# A nanobody against phospholipase D, mutation by mutation

An arginine projects from a helix of phospholipase D from an Alphaproteobacteria bacterium, placing a positive charge beside a largely hydrophobic surface and the exposed edge of a strand. This site was the target for a nanobody. All structures here were computed, and every effect on binding was judged from a model's assessment of the interface rather than measured.

Target sequence: MFRVALSLTLAALSPAVPASSLAPGAAIAVCFSPEENCAAFADRAIGNAEREILVGAYGLTNGSSIVEALIRAKQRGIDVRLIADKTTPCERNSAVEPLTAAGVPIWIDDQARIAHAKTMVIDGAITLTGSYNWTRGAASNSENLNLISSPEVAAAYAAHWRQRLAVSVRFDRKEDWCRVATTDAR

Starting nanobody: QVQLVESGGGSVQAGGSLRLSCAASGRTSSIYTMAWFRQAPGKERENVAVIELKDGDTYYAESVKGRFTISRDNAKNTVYLQMNSLKPEDTAVYYCAAARFFLPFRVYGDGGIYWGQGTQVTVSS

Predicted complex (target, then binder):
């Protein structure tokens, strides 16, 4: 009597993963202005914050939905902290005072020639970075804004942010900075 | 610890319709965005449609605007993709994705994103 041996090959079942060119555990989302709404991209990331937002700023203006999102995050109880350039408090339509009035602690980095970062580190896991200033006008410029989902990258950006914090001074009044900016501008 | 299960894929003639479902389970309270992506053979994965769960805002790829509709049933943690006026170029594996951040059209990698296993959609001429 002939017996057919049924070979059962037990292949290890791995979940199907979509093709990716990045290292496992990282993701990058990319936005380009003016073609895409990068303000909404940033606003959503800020709105989803659960614990903290560490902000590096150069351009920072009232009328930006991003500034409004940071104020709402602070009102919601998120630990929002910001470092700005020495020229930022006295720029036209600067949001440094509105953010301060909302209770956001702000420091001024006057040790770098220009503190030119446009960064946020959110919840130790999400990094926003690129050329896109936290301004209304950036929506009409040719800019990039990237979201990096990686605790390792977030830790690197947070470490650098704290390094700049250590040499920065707490913002009190714009008048402390406006005389310097006016004198330099001639 | 979020699991996503897609259903509703299959074969259809051009001009036909399909409805995909994605049921989310596990620790879903931290999910703010759900989306459908697709990947055709030999092509990069592309975002098709996004829904923000907090306010219901939706976003669509240009190639599907007016034909596809993303919607949700919050009571069931389920999102749907209604696909109408299907074309052969819509043939792909469709993936559900969920994230704690906004999923725009250009997303690379899987960090902080939960993916379903995919469901095949085939549109015949």
């Amino acid at each position: 009597m002939f017996r057919v041996a049924l070979s059962l090959t037990l292949a290890a079942l791995s979940p199907a993963v979509p093709a990716s060119s990045l290292a496992p555990g990282a993701a990058i989302a990319v936005c380009f202005s003016p073609e895409e709404n990068c303000a909404a991209f940033a606003d959503r990331a800020i709105g989803n914050a659960e614990r903290e937002i560490l902000v590096g700023a150069y351009g920072l203006t009232n009328g930006s939905s991003i500034v409004e999102a940071l104020i709402r995050a602070k009102q919601r109880g998120i630990d929002v902290r910001l470092i700005a350039d020495k020229t930022t408090p006295c720029e036209r339509n600067s949001a440094v005072e509105p953010l301060t009035a909302a209770g956001v602690p702000i420091w001024i980095d006057d040790q770098a020639r220009i503190a030119h970062a446009k960064t946020m580190v959110i919840d130790g896991a999400i990094t926003l970075t690129g050329s896109y200033n936290w301004t209304r006008g950036a929506a009409s410029n040719s800019e990039n804004l990237n979201l990096i989902s990686s605790p390792e990258v977030a830790a690197a950006y947070a470490a650098h942010w704290r390094q700049r914090l250590a040499v920065s001074v707490r913002f009190d009044r714009k008048e402390d900075w406006c005389r310097v900016a006016t004198t330099d501008a001639r | 610890q979020v699991q996503l299960v897609e259903s509703g894929g299959g074969s259809v003639q051009a001009g036909g319709s399909l409805r995909l479902s994605c049921a989310a389970s596990g620790r879903t309270s931290s999910i703010y965005t759900m989306a459908w992506f697709r990947q055709a053979p030999g092509k990069e994965r592309e975002n098709v449609a996004v829904i923000e769960l907090k306010d219901g805002d939706t976003y669509y790829a240009e190639s599907v605007k007016g034909r596809f509709t993303i919607s949700r049933d919050n009571a069931k943690n389920t999102v749907y993709l209604q696909m109408n006026s299907l074309k052969p170029e819509d043939t792909a594996v469709y993936y559900c994705a969920a994230a704690r951040f906004f999923l725009p059209f250009r997303v690379y990698g899987d960090g902080g994103i939960y993916w379903g296993q995919g469901t095949q959609v085939t549109v015949s001429s």

Numbering runs sequentially along each chain, not by an antibody scheme. At the start, the binder's CDR2 surrounded the target's Arg44 with Glu52, Asp55 and Asp57, while Tyr32 in CDR1 met target Asn48 and Glu50. CDR3 covered the hydrophobic surface and paired its backbone with target Ala26, Ile28 and Val30. Each trial was made from, and compared with, the best design so far, called the parent.

## CDR3 along the strand edge

Trial 1 changed the binder's Asp55 to Ser and Gly109 to Ala, and predicted affinity fell sharply. Asp55 had formed a salt bridge with target Arg44, and the Gly109 backbone had hydrogen-bonded to target Ser20. The variant could not be placed reliably, so lost charge pairing and a crowded CDR3 were both possible causes.

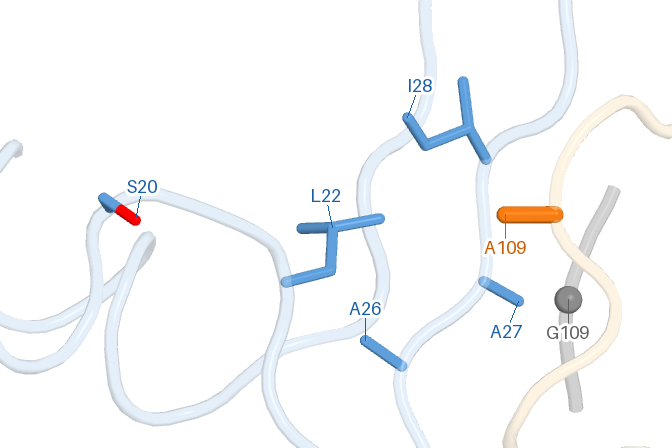
Binder Gly109 to Ala near target Ser20, Ala26 and Ala27, with the old residue gray, the new one orange and the target's residues blue. Only one of the repeated predictions is pictured each time, with dashes for its possible hydrogen bonds; the text goes by what most predictions agree on, which may be fewer bonds.

Trial 2, Arg106 to Phe with Asp110 to Tyr in CDR3, ranked lower. Arg106 had bonded to the backbone of target Val30, rested against Phe32 and paired with Glu36, while Asp110 had bonded to the target's Ala26 backbone. No dependable pose emerged, but a phenyl ring cannot replace a salt bridge.

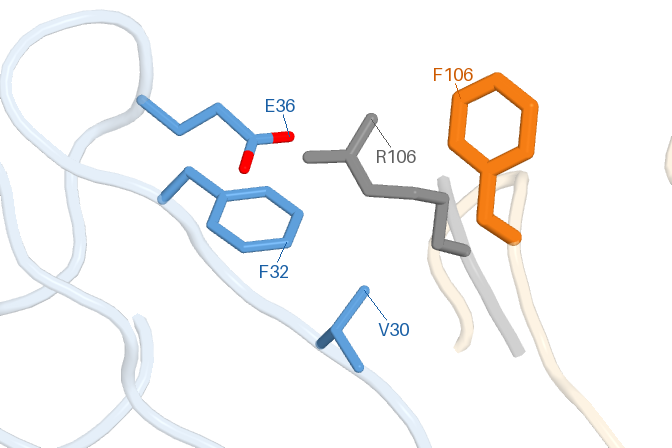
Binder Arg106 to Phe beside target Val30, Phe32 and Glu36.

In trial 3, Ser30 to Arg in CDR1 and Val107 to Tyr in CDR3 gave a poorer predicted binder. Arg30 gained a salt bridge to target Glu50, where serine had made no lasting contact. However, position 107 moved from target Ala29 to Ala27, the pose shifted, and binder Gly111 lost its hydrogen bond to target Ser149. The new charge pair apparently could not offset the disturbance.

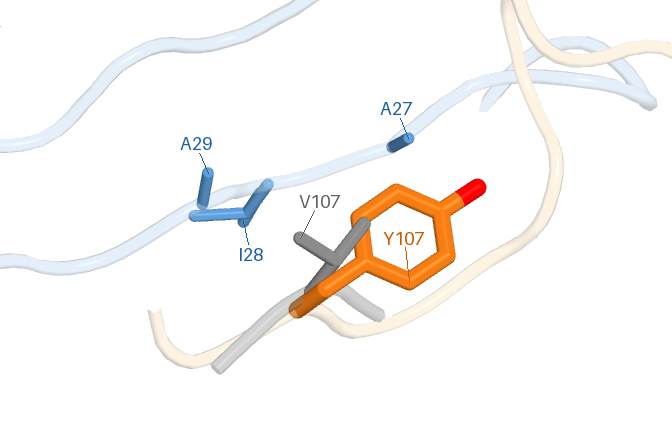
Binder Val107 to Tyr beside target Ala27, Ile28 and Ala29.

Trial 4 changed Tyr59 to Asp in CDR2 and Asp110 to Asn in CDR3, and predicted affinity rose. Tyr59 had only grazed target Arg44, and Asp59 made no steady contact; Asn110 gave up the backbone bond to target Ala26. The gain may have come from a shift in pose, which cost the Asp55 salt bridge but let binder Leu4 and Gly112 hydrogen-bond to target Ser20 and Ala23, respectively. Both mutations were carried forward.

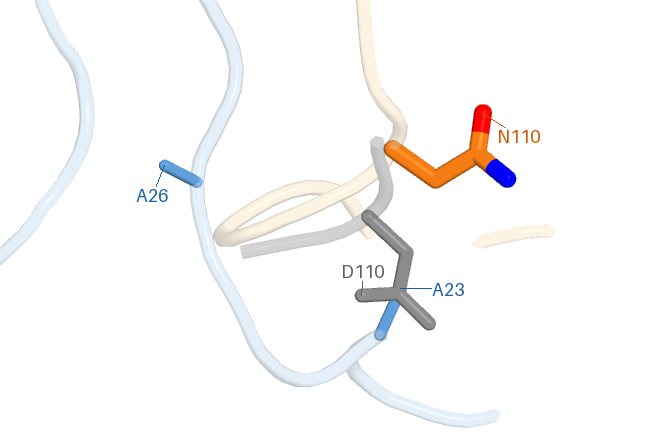
Binder Asp110 to Asn near target Ala23 and Ala26, with the old binder laid onto the new pose.

Trial 5, Tyr108 to Ser with Asn110 to Val, was predicted to bind far more weakly. Binder Tyr108 had paired its backbone with target Ile28 and lain against Val30, whereas Asn110 had made only glancing contacts. The pose became uncertain. Serine can make the same backbone bond, so the missing ring was a plausible cause, though Val110 may have contributed.

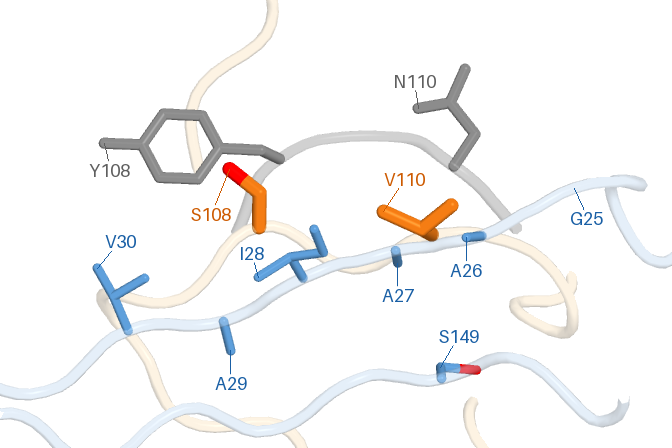
Binder Tyr108 to Ser and Asn110 to Val, laid onto the parent's pose, near target Ala26, Ile28 and Val30.

Trial 6 changed Pro104 to Val and Asn110 to Tyr, leaving the ranking essentially unchanged. Pro104 had sat against target Ala29 and Phe41, but valine only brushed Ala29. Tyr110 stayed as loosely engaged as asparagine, and binder Asp55 regained its salt bridge to Arg44. Position 110 seemed to have room for a large side chain. The parent was retained.

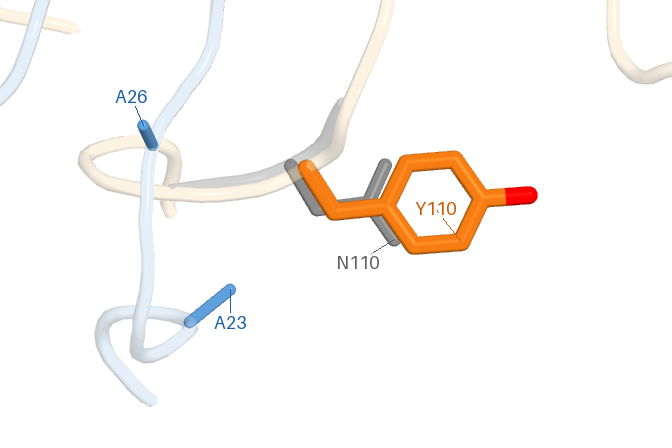
Binder Asn110 to Tyr near target Ala23 and Ala26.

## The hydrophobic surface and the neighbouring loop

In trial 7, Phe101 to Leu and Arg106 to Gly made a much poorer predicted binder. Phe101 had covered target Ile126, Leu147 and Ser149, and Arg106 had engaged Val30, Phe32 and Glu36. Leucine offers less surface and glycine no side chain, so two CDR3 footholds may have weakened together, although there was no trustworthy pose to confirm it.

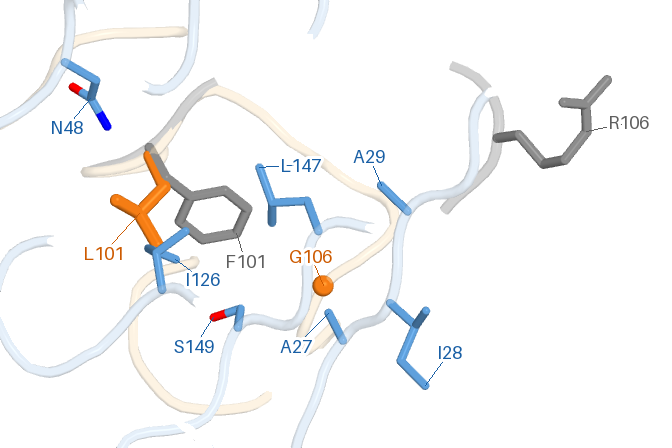
Binder Phe101 to Leu and Arg106 to Gly, laid onto the parent's pose, with target Ala29, Ile126, Leu147 and Ser149.

Trial 8, Gly109 to Leu with Tyr114 to Glu, ranked far lower. In the parent's CDR3, Gly109 had skimmed target Ala26 and Ala27, and Tyr114 had leaned on Leu22. The variant had no convincing placement. Leucine may have crowded the loop, and charged glutamate is a poor partner for a hydrophobic side chain.

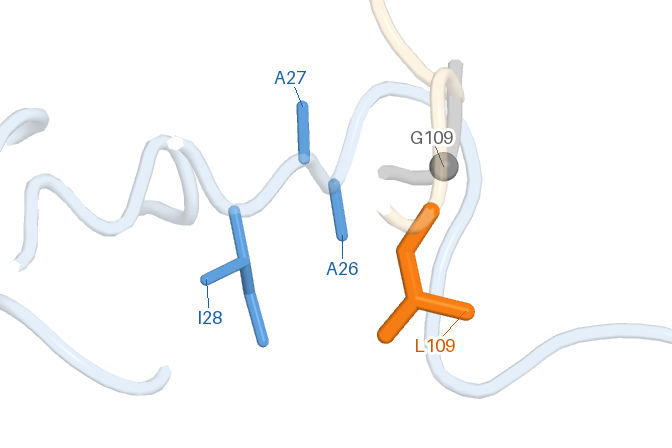
Binder Gly109 to Leu beside target Ala26, Ala27 and Ile28.

Trial 9 changed Arg106 to Tyr and Gly109 to Ala, and predicted affinity dropped steeply. The pose was unresolved, but tyrosine lacks the charge that had paired with target Glu36. Near target Ala26 and Ala27, even alanine might have restricted a backbone shape available to glycine.

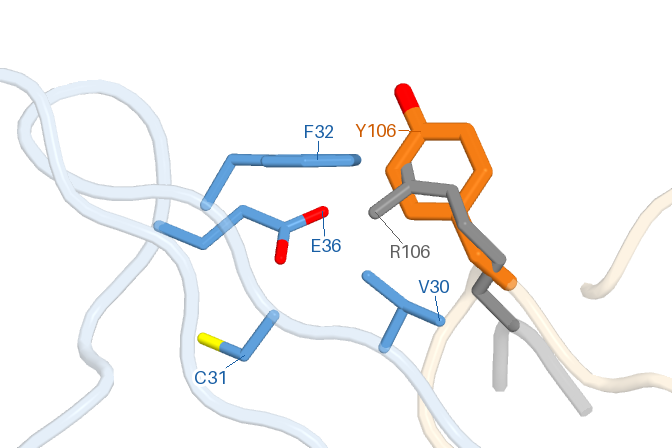
Binder Arg106 to Tyr beside target Val30, Phe32 and Glu36.

With Phe102 to Arg and Gly111 to Asn, trial 10 was predicted to bind much more weakly. Phe102 had rested on target Phe41 and Arg44, so arginine there risked repulsion between like charges. Gly111 had bonded through its backbone to target Ala26 and Ser149, where a side chain might not fit. Without a reliable pose, both explanations remained conjecture.

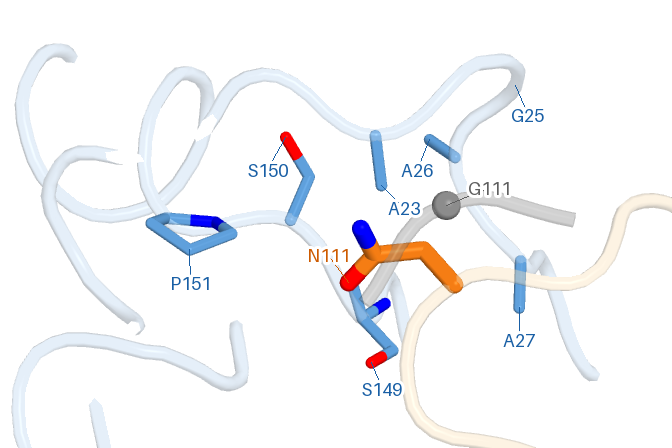
Binder Gly111 to Asn near target Gly25, Ala26 and Ser149.

## Around the helix bearing Arg44 and Asn48

Trial 11 changed Tyr32 to Phe in CDR1 and Glu52 to Gln in CDR2, giving a better predicted binder. Phe32 still lay against target Asn48, suggesting that the hydroxyl was dispensable. Gln52 lost glutamate's salt bridge to target Arg44, while binder Asp55 gained one. Removing a charge may have eased repulsion within the acidic CDR2, though neither mutation was tested alone. This design became the parent.

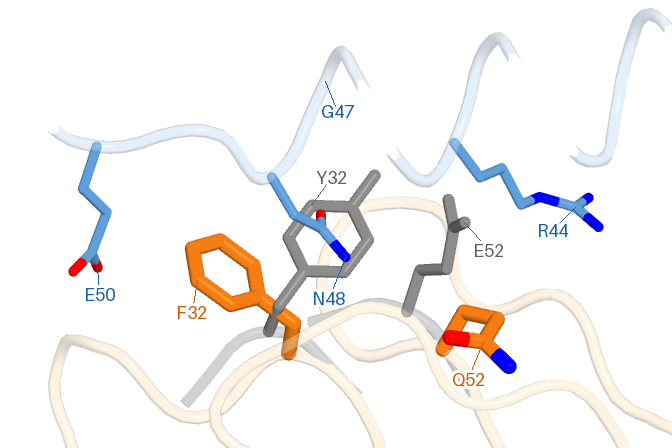
Binder Tyr32 to Phe and Glu52 to Gln near target Arg44, Asn48 and Glu50.

Trial 12, Asp55 to Glu with Phe101 to Ile, ranked much lower. Glu55 preserved the salt bridge to target Arg44, but Ile101 reached only Leu147, losing Ile126 and Ser149. The pose shifted, and binder Leu4 left target Ser20. New backbone bonds to target Val30 and Gly25 evidently did not compensate.

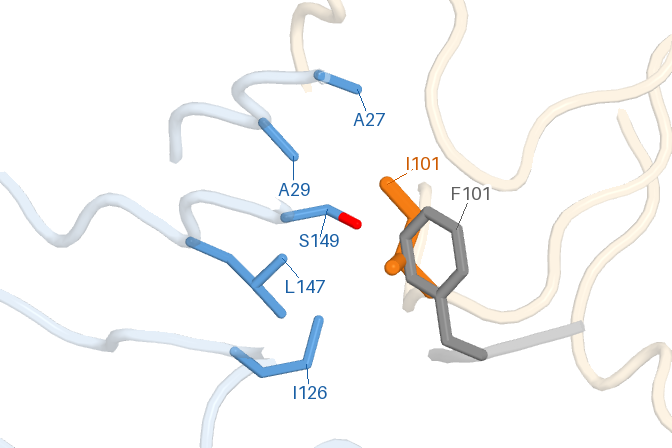
Binder Phe101 to Ile near target Ile126, Leu147 and Ser149, with the old binder laid onto the new pose.

Trial 13 changed Phe32 to Ser and Phe102 to Asp, and the design was predicted to bind more tightly. Ser32 replaced ring packing with a hydrogen bond to target Asn48. Asp102 kept contact with target Phe41 and formed a salt bridge with Arg44. Binder Arg100 also gained hydrogen bonds to Asn48, although Asp57 lost its packing against Arg44 and Arg106 a hydrogen bond to Val30. Small polar groups seemed to suit this face of the helix, and both mutations were kept.

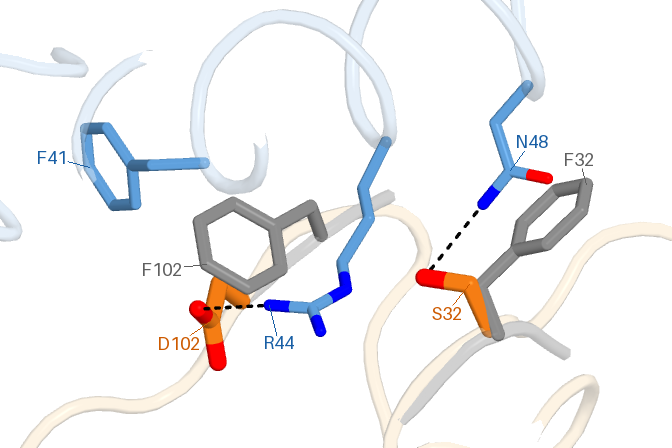
Binder Phe102 to Asp and Phe32 to Ser near target Phe41, Arg44 and Asn48, with the old binder laid onto the new pose.

In trial 14, Ser30 to Tyr and Phe101 to Gly caused a large fall in predicted affinity. The Ser30 backbone had bonded to target Asn48, which tyrosine could in principle also do. Glycine, however, could not replace the ring on target Leu147 and Ser149. That seemed the likelier cause, but the pose was too uncertain to tell.

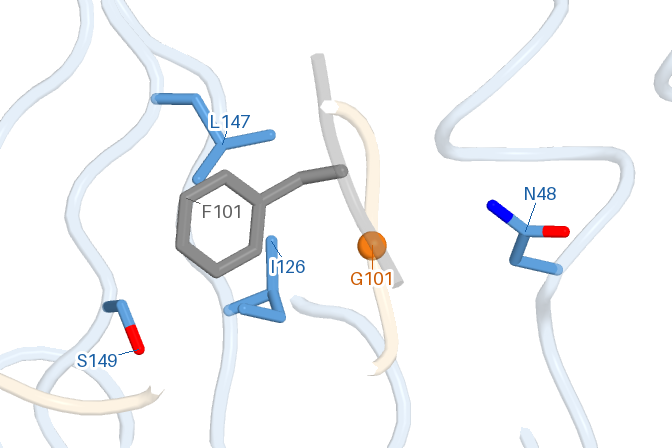
Binder Phe101 to Gly near target Asn48, Ile126, Leu147 and Ser149.

Trial 15, Gln52 to Leu with Pro104 to Val, was a poorer predicted binder. Leu52 still touched target Arg44 but lacked the hydrogen bond that glutamine made in this parent, and binder Asp57 lost its salt bridge there. Val104 left target Ala29 and Phe41, while binder Phe105 settled against Cys31, Glu36 and Phe41. Since Val104 had been tolerated in trial 6, albeit in different company, the lost polar contacts were a reasonable suspect.

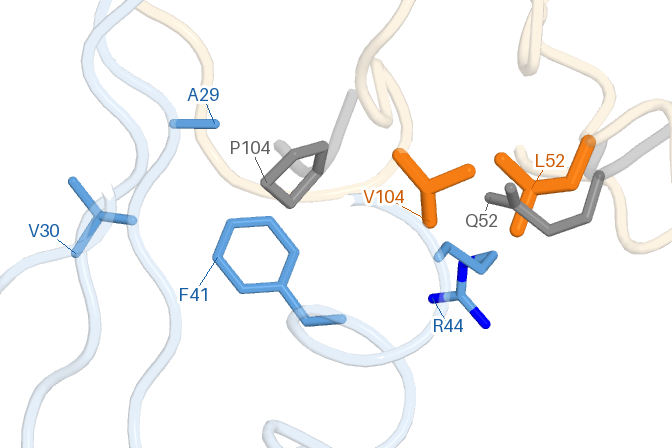
Binder Pro104 to Val and Gln52 to Leu near target Ala29, Phe41 and Arg44.

## The two ends of CDR3

Trial 16 changed Phe101 to Thr and Gly111 to Asp, and ranked far below the parent. No credible pose was found. Threonine was probably too small to cover target Leu147 and Ser149, and aspartate added bulk and charge where the glycine backbone had bonded to Ala26 and Ser149.

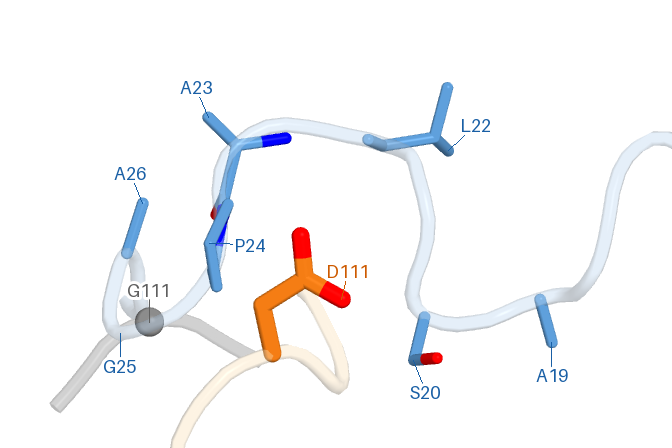
Binder Gly111 to Asp near target Leu22, Ala23, Gly25 and Ala26.

In trial 17, Phe101 to Trp and Asn110 to Asp lowered predicted affinity greatly. Trp101 added target Ala27 and Ile126 to the phenylalanine's contacts, and Asp110 kept the backbone bond that Asn110 now made to Ala26. Yet the pose shifted: binder Gly112 and Ile113 lost their backbone bonds to target Ala23, and Arg100 no longer packed against Asp123. The larger ring, the restored charge or both may have displaced the loop.

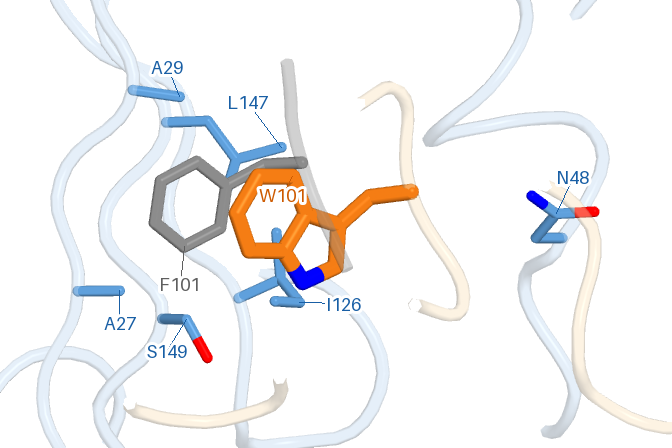
Binder Phe101 to Trp near target Ala27, Ile126, Leu147 and Ser149.

Trial 18, Gly109 to Arg with Tyr114 to Arg, was predicted to bind far more weakly. Gly109 had lain close to target Ala26 and Ala27, and Tyr114 against Ser21 and Leu22. The variant could not be positioned with confidence, but long charged side chains probably suited this uncharged stretch poorly.

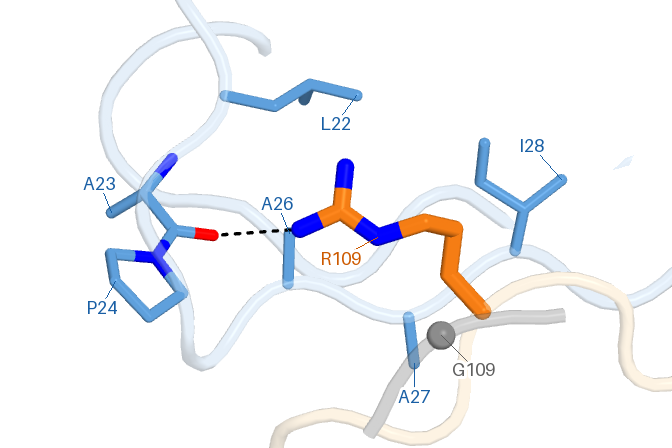
Binder Gly109 to Arg near target Leu22, Ala26, Ala27 and Ile28.

## The whole interface

The best design came from trial 13: QVQLVESGGGSVQAGGSLRLSCAASGRTSSISTMAWFRQAPGKERENVAVIQLKDGDTDYAESVKGRFTISRDNAKNTVYLQMNSLKPEDTAVYYCAAARFDLPFRVYGNGGIYWGQGTQVTVSS

Relative to the start, it carried Tyr32 to Ser, Glu52 to Gln, Tyr59 to Asp, Phe102 to Asp and Asp110 to Asn. It ranked far higher than the starting nanobody, although its interface was predicted with only moderate confidence.

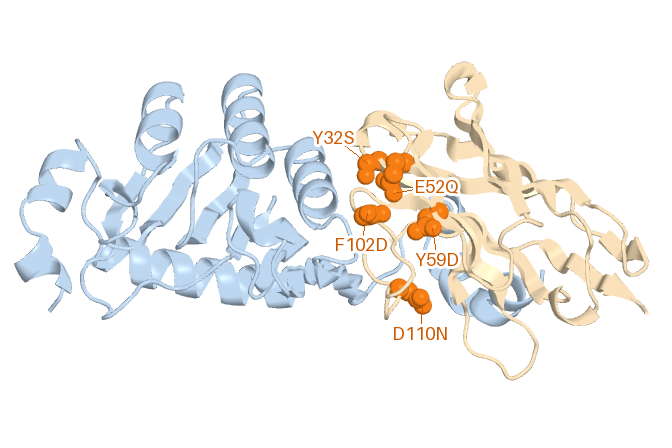
The final complex, with the target pale blue, the binder pale orange and the side chains that differ from the start as orange spheres.

Because mutations came in pairs, the preferences of single positions remained inferences. At the target's helix, the predictions favored polar partners: binder Asp57 and Asp102 for the charge of Arg44, neutral Gln52 to hydrogen-bond with it, and Ser32 and Arg100 for Asn48. Along the strand edge, they favored CDR3 backbone pairing, supported by positive Arg106 at target Glu36 and aromatic Tyr108 over Ile28 and Val30. They also favored rings at Phe101, on target Leu147 and Ser149, and at Tyr114, on Leu22.

The changes to avoid, by these predictions, were replacing binder Phe101 with anything smaller or larger, removing the charge of Arg106, and adding side chains at Gly109 or Gly111; every design that did so ranked lower. Above all, the predictions favored keeping the CDR3 backbone seated against the target from Ala23 to Val30 while matching polar side chains to the helix.